Biochemist: The target is a DUF4288 domain-containing protein from Bacillales: MKFYYEFRENEYYALVVVSVEDNDLYTKSHVKAAELYLECVGGESVAGILEEAHPILITEELAFLRVAQDKSAHDICVGDLLKQFQASTDVVLLIDGSLL

The starting binder is a nanobody, numbered sequentially rather than by an antibody scheme: QVQLQESGGGLVQPGGSLRLSCAASGFTFSNSYMSWVRQAPGEGREWVSSIDPKSGDPFYAKSVKGRFTIARDNVKNTLYLLMDSLKSDDTAVYYCAKLLSLMPGHIASWGQGTQVTVSS

This is the structural model for those sequences.
């Protein structure tokens, strides 16, 4: 099952998608999202990232809207972007512009 | 520190083929979207292709789709671009890039580049 998380209030914005087993509901998904944030974005520890701010669970539809509105979405046709978005899991979808 | 070293560029005639390589180190290659970006003389940088770190699913700019093939080897930490049916418009410096996200413009690091020249 896929879960979409926004890290809106941490030092750096990120949107991530993670998969967990059906029995590993919400309580595991936000930890896995923070693990991915730590690895790809930054921070000292998973606990520190989650203590700083709680990541926001959002719908798939809102996550795609965020992705499709990014400036670099102009470089790829919408159909291919949707296909790649729907195939993605356990990755960062968007990252804070200050890191670019 | 991230290090990216491109190779395999050169001079080729229209309709020819080239294979670019990029040796990567200093980061967890298997967790990163990798891409190829090019810059022609007097132009801005143009995204060419990217590849998903987990699935290996590729995606391409419209201008190269059907002619170029991106591939990755997570054992050798190497990114490849197989370029077929080359045209004069493909003449550019080609850069290997580590991405921070799915999005082709979210570039963390670039290599030094390798020159590809397509001329008769």
């Amino acid at each position: 099952m896929k879960f979409y998380y926004e890290f809106r209030e941490n030092e750096y914005y990120a949107l991530v998608v993670v998969s967990v087993e059906d029995n590993d509901l919400y309580t595991k998904s936000h930890v896995k999202a923070a693990e991915l944030y730590l690895e790809c974005v930054g921070g000292e520890s998973v606990a520190g990232i989650l203590e700083e701010a709680h990541p926001i669970l959002i719908t798939e539809e809102l996550a795609f809207l965020r992705v499709a509105q990014d400036k670099s979405a102009h470089d790829i046709c919408v159909g291919d972007l949707l296909k790649q978005f729907q195939a993605s899991t356990d990755v960062v979808l968007l990252i804070d512009g200050s890191l670019l | 520190q991230v290090q990216l070293q491109e190779s395999g560029g050169g001079l080729v005639q229209p309709g020819g083929s080239l294979r670019l390589s990029c040796a990567a180190s200093g980061f967890t290659f298997s967790n990163s979207y990798m891409s190829w970006v090019r810059q022609a003389p007097g132009e801005g940088r143009e995204w060419v292709s990217s590849i998903d770190p987990k699935s290996g699913d590729p995606f391409y700019a419209k201008s190269v789709k059907g002619r170029f093939t991106i591939a990755r080897d997570n054992v050798k930490n190497t990114l490849y671009l197989l370029m077929d049916s080359l045209k004069s418009d493909d003449t550019a410096v080609y850069y290997c890039a580590k991405l921070l996200s799915l999005m082709p413009g979210h570039i963390a690091s670039w290599g030094q580049g390798t020159q590809v020249t397509v001329s008769s």

How does it sit on the target?

Structural biologist: It has no reliable placement, so its contacts are unknown. Every structure and binding effect we discuss comes from computation, not experiment. Each mutant is compared with the baseline, the best design so far.

Biochemist: Would S101I, in CDR3, hurt the binder's grip?

Structural biologist: Yes, it is predicted to weaken binding. Neither version settles into a clear position, so the reason stays open.

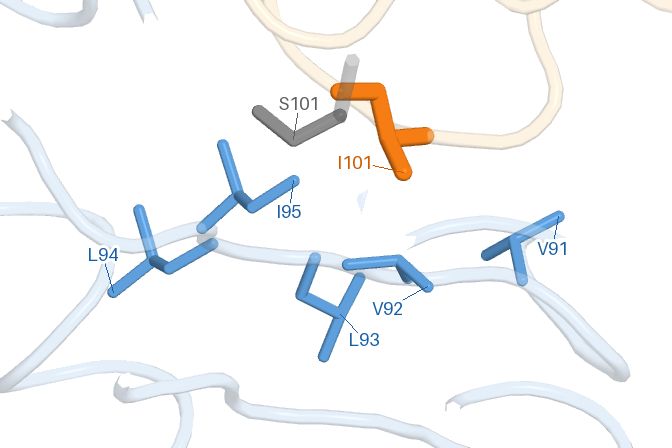
S101I near target Val91 to Ile95, with the old side chain gray, the new one orange and target residues blue. Throughout, dashed lines are the polar contacts of just the one model drawn; a bond that most other predictions lack is treated as absent in the text.

Biochemist: If CDR3 carried M103G, would binding get stronger?

Structural biologist: No, it is expected to weaken instead. Placement remains uncertain, though losing a long hydrophobic side chain could be the cost.

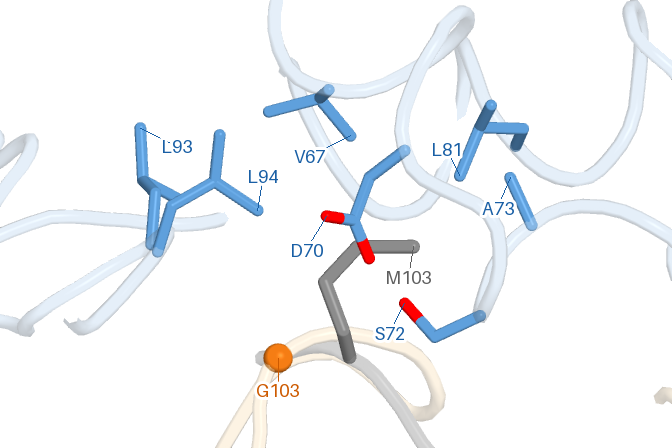
M103G near target Val67, Leu81 and Leu94.

Biochemist: Does H106N, in the same loop, leave binding intact?

Structural biologist: No, it impairs predicted binding. Asparagine lacks histidine's ring, but there are no dependable contacts to explain the loss.

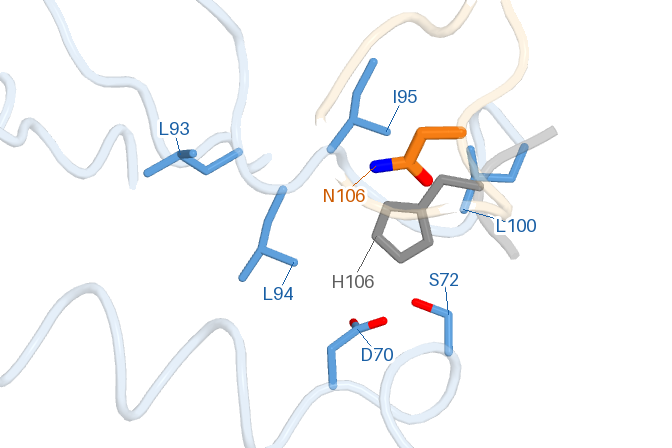
H106N near target Asp70, Leu94 and Ile95.

Biochemist: Would Y33T, in CDR1, loosen the grip?

Structural biologist: Yes, modelled binding weakens. The complex is still unresolved; threonine may simply be too small.

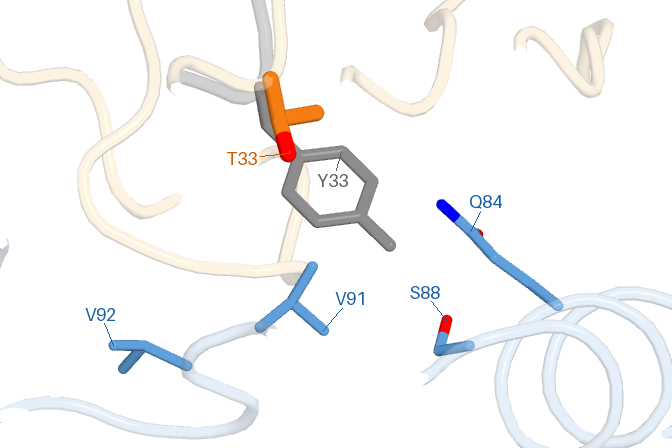
Y33T near target Gln84, Ser88 and Val91.

Biochemist: With Y33F instead, would binding get stronger?

Structural biologist: Yes, it is predicted to get much stronger. The binder now takes a definite position, with Phe33 against target Val91. Since threonine does worse than tyrosine, this spot seems to favor a large nonpolar ring without a hydroxyl. Y33F enters the baseline.

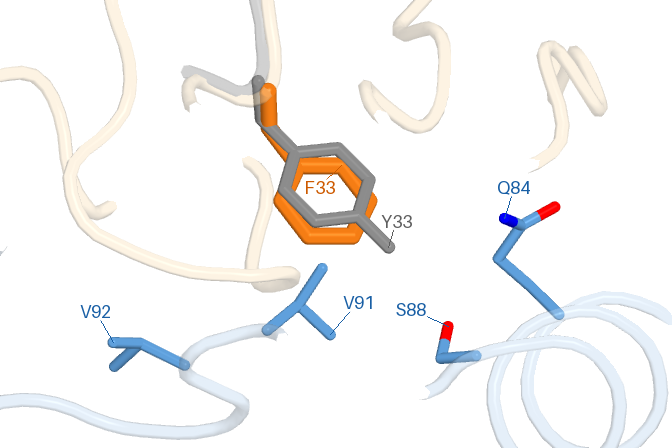
Y33F near target Gln84, Ser88 and Val91.

Biochemist: The binder's Leu100, in CDR3, rests against target Ile95 and Leu99. Does L100P leave binding intact?

Structural biologist: No, computed binding suffers badly, and the placement becomes unreliable again. Proline probably gives up leucine's hydrophobic reach and may distort the loop.

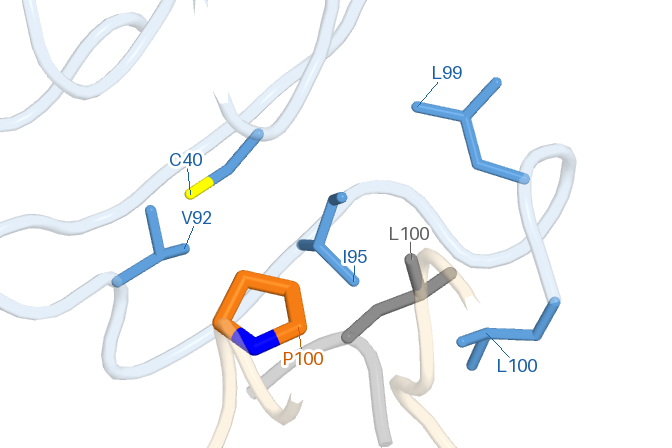
Binder L100P near target Ile95, Leu99 and Leu100.

Biochemist: Pro104 in CDR3 touches target Ser72. Would P104L hurt the grip?

Structural biologist: Yes, predicted binding falls sharply, and no trustworthy arrangement remains. Proline's rigid ring may hold a loop shape that leucine cannot.

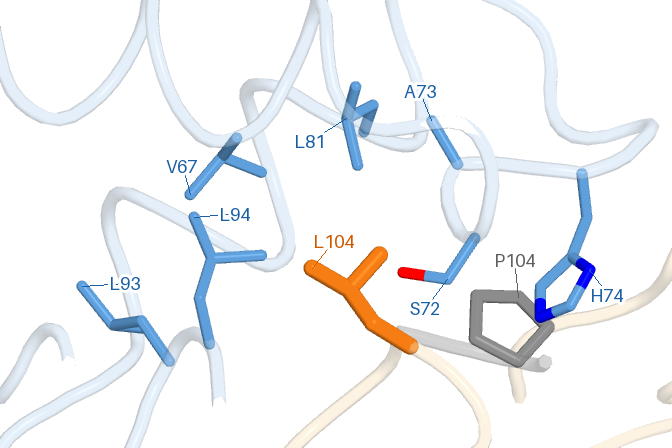
P104L near target Ser72, Ala73 and His74.

Biochemist: Ser32 in CDR1 has no lasting contact with the target. Would S32Y strengthen binding?

Structural biologist: Yes, a large gain is expected. Tyr32 reaches target Cys40, while binder Pro104 gains contact with target Asp75. The ring likely spans a gap that serine leaves open. S32Y joins Y33F in the baseline.

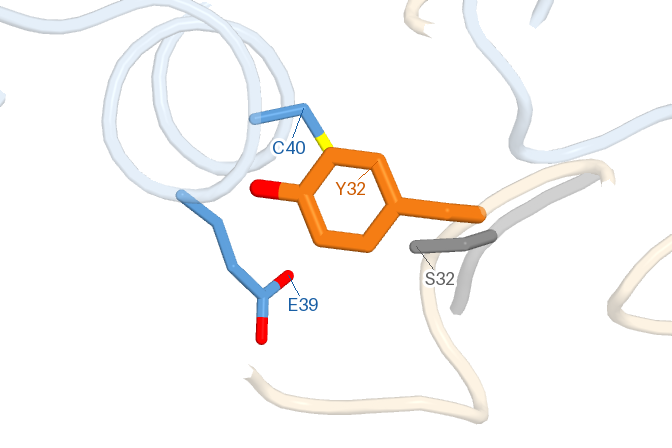
S32Y near target Glu39 and Cys40.

Biochemist: Phe59 in CDR2 lies against target Ile76 and Gln84. Does F59D preserve binding?

Structural biologist: No, it greatly impairs modelled binding. Asp59 loses that packing and sits near target Asp80, where like charges probably repel. Other contacts shift too, and binder Asp52 loses its hydrogen bond to target Gln84.

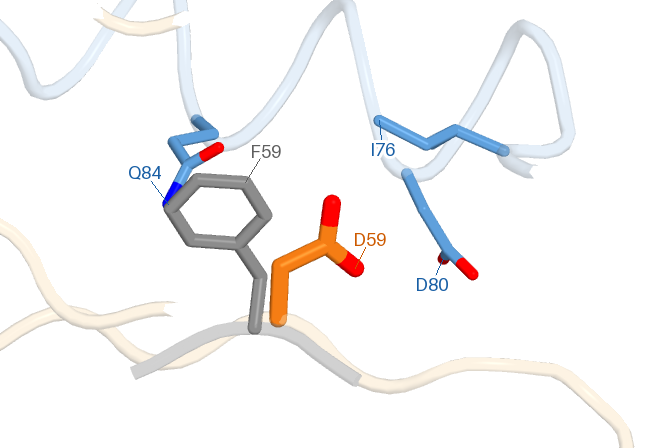
F59D near target Ile76, Asp80 and Gln84.

Biochemist: Leu102 in CDR3 contacts target Gln84 and Leu93, and shares a backbone-to-backbone hydrogen bond with target Val92. Would L102M hurt?

Structural biologist: No, binding is predicted to hold about steady. Methionine keeps those interactions and also reaches target Val67 and Phe85, but the cost of ordering its flexible chain may offset that. The baseline keeps leucine.

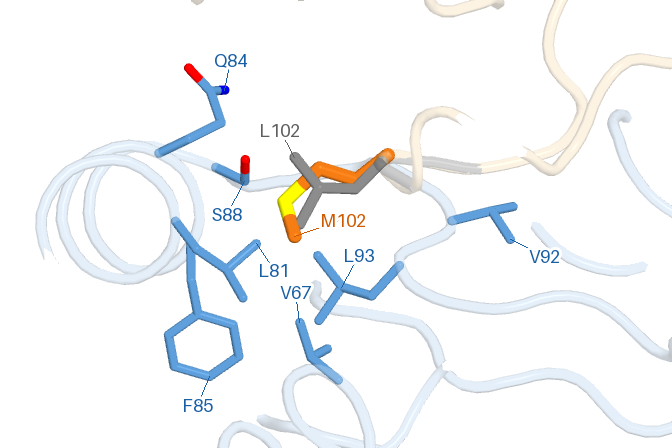
L102M near target Val67, Phe85 and Leu93.

Biochemist: Met103 in CDR3 nestles among target Val67, Asp70, Ala73, Leu81 and Leu94. With M103L, would binding get stronger?

Structural biologist: No, it is expected to be far weaker. Leucine touches target Ser72 but misses Leu81, and neighboring binder residues lose some contacts while gaining others. Given that glycine also does poorly, this pocket seems to need a long, unbranched side chain.

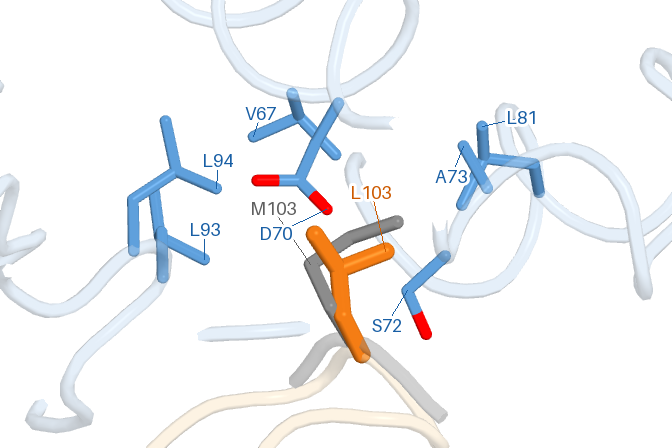
M103L near target Val67, Ser72 and Leu81.

Biochemist: Back at binder Leu102, beside target Gln84 and Leu93, does L102A leave binding intact?

Structural biologist: No, computed binding drops steeply. Alanine retains the bond to target Val92 and the contact with Leu93, but trades packing against Gln84 for a hydrogen bond from its backbone. Binder Met103 also loses target Leu81. With methionine tolerated, hydrophobic bulk is probably what position 102 needs.

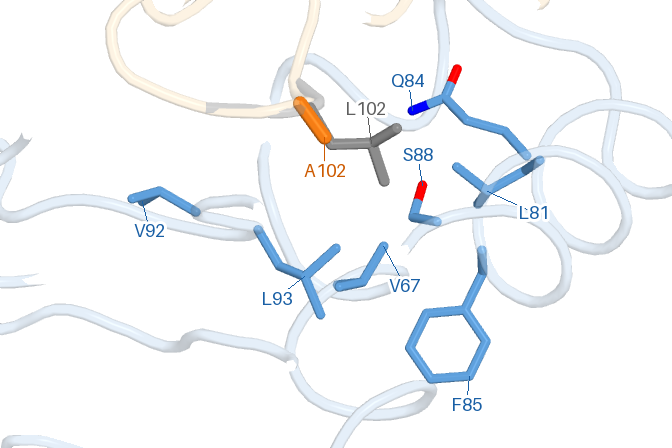
L102A near target Gln84, Val92 and Leu93.

Biochemist: Would L100T, replacing the binder leucine that meets target Ile95 and Leu99, hurt the grip?

Structural biologist: Yes, predicted binding is much weaker, and the binder has no clear seat. Threonine lacks proline's backbone restriction, so their shared problem may be too little hydrophobic reach.

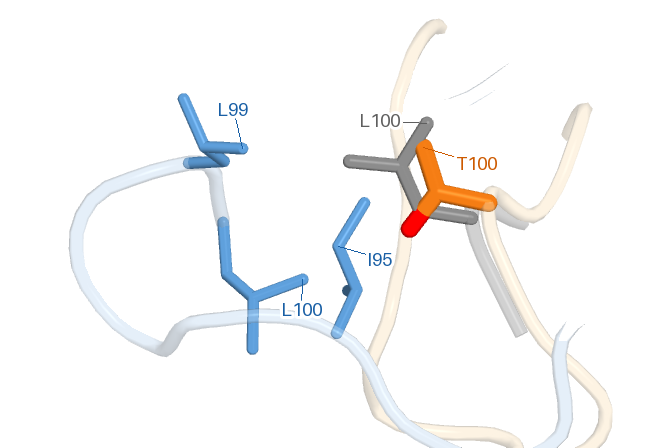
Binder L100T near target Ile95, Leu99 and Leu100.

Biochemist: Asp52 in CDR2 hydrogen-bonds to target Gln84 and Ser88. Would binding get stronger with D52G?

Structural biologist: No, modelled binding weakens greatly. Glycine makes no persistent contact, and some CDR3 packing is lost, including Leu102 against target Gln84. The aspartate likely anchors its loop on this polar patch.

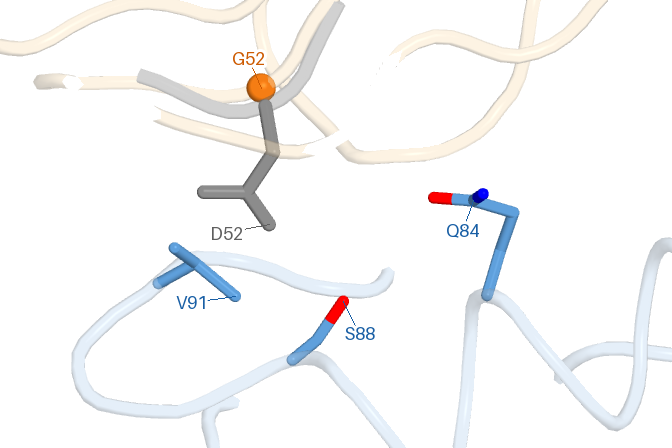
D52G near target Gln84, Ser88 and Val91.

Biochemist: Gly105 in CDR3 hydrogen-bonds through its backbone to target Ser72. Does G105S leave binding intact?

Structural biologist: No, a large loss is predicted. Serine still bonds to Ser72, but binder Trp47 and Pro104 lose target Asp75, and binder Asp52 loses target Gln84. Making room for even a small side chain may shift the loop.

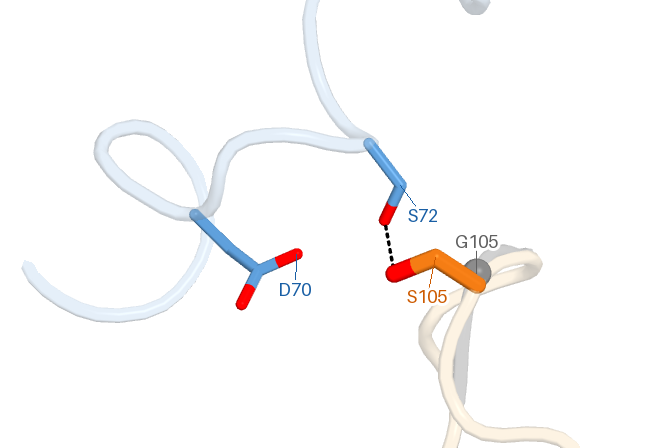
G105S near target Asp70 and Ser72.

Biochemist: Pro58 in CDR2 only grazes target Gln84. Would P58G hurt the grip?

Structural biologist: No, it is expected to improve it. Gly58 has no consistent target partner, so contacts don't explain the gain; perhaps a freer backbone lets its neighbors settle. P58G joins the baseline.

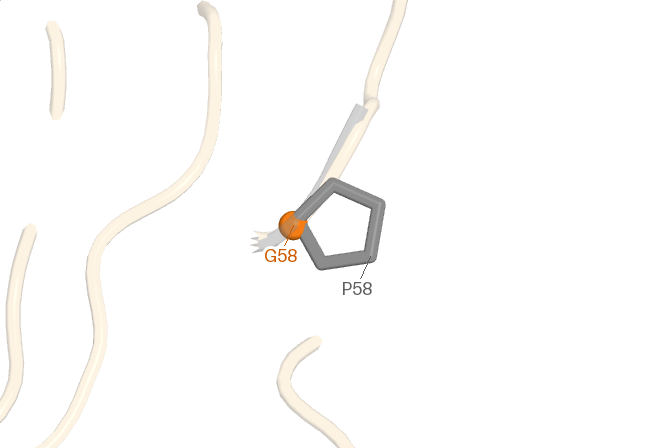
P58G, with no target residue close enough to be drawn.

Biochemist: Binder Leu100 now touches the target's Ile95, Leu99 and Leu100. If the binder carried L100Y, would binding get stronger?

Structural biologist: No, predicted binding weakens, so leucine stays. Tyrosine keeps those partners, but despite gains elsewhere, binder Ser101 loses target Ile95 and binder Pro104 loses target Asp75. The ring probably supplies the reach that proline and threonine lack, yet crowds the loop.

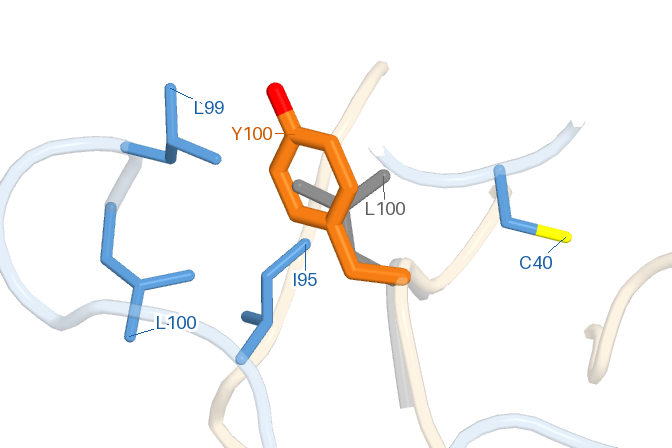
Binder L100Y near target Ile95, Leu99 and Leu100.

Biochemist: Which design comes out best overall?

Structural biologist: The one carrying S32Y, Y33F and P58G. Its interface is confidently modelled, and it is predicted to bind far better than the start: QVQLQESGGGLVQPGGSLRLSCAASGFTFSNYFMSWVRQAPGEGREWVSSIDPKSGDGFYAKSVKGRFTIARDNVKNTLYLLMDSLKSDDTAVYYCAKLLSLMPGHIASWGQGTQVTVSS

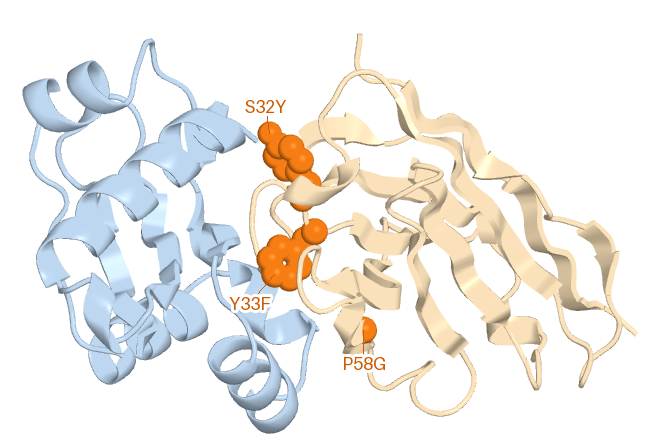
The final complex, with the target pale blue, the binder pale orange and side chains that differ from the start as orange spheres.

Biochemist: So what does this target want from a binder?

Structural biologist: The predictions favor a CDR3 lying along the target's hydrophobic strand, Val92 to Ile95, and reaching into the adjacent helices. In the binder, that means leucine at 100, leucine or methionine at 102, and methionine at 103, followed by Pro104 and Gly105. Ser101 and His106 are worth keeping too: in the final model they hydrogen-bond to the backbone of target Leu93 and to target Asp70, respectively.

Around that core, they favor aromatic rings: Tyr32 on target Cys40, Phe33 on target Val91, and Phe59 on target Ile76 and Gln84. Binder Asp52 supplies hydrogen bonds, and glycine is preferred to proline at 58. In the framework, Trp47 meets target Asp75 and Ile76, and Lys65 forms a salt bridge with target Asp80, though no mutant tests either.

The changes to avoid, by these predictions, are shrinking the binder's hydrophobic anchors, putting tyrosine at 100 or branched leucine at 103, replacing the proline and glycine at 104 and 105, stripping the side chain from 52, and placing a negative charge beside target Asp80.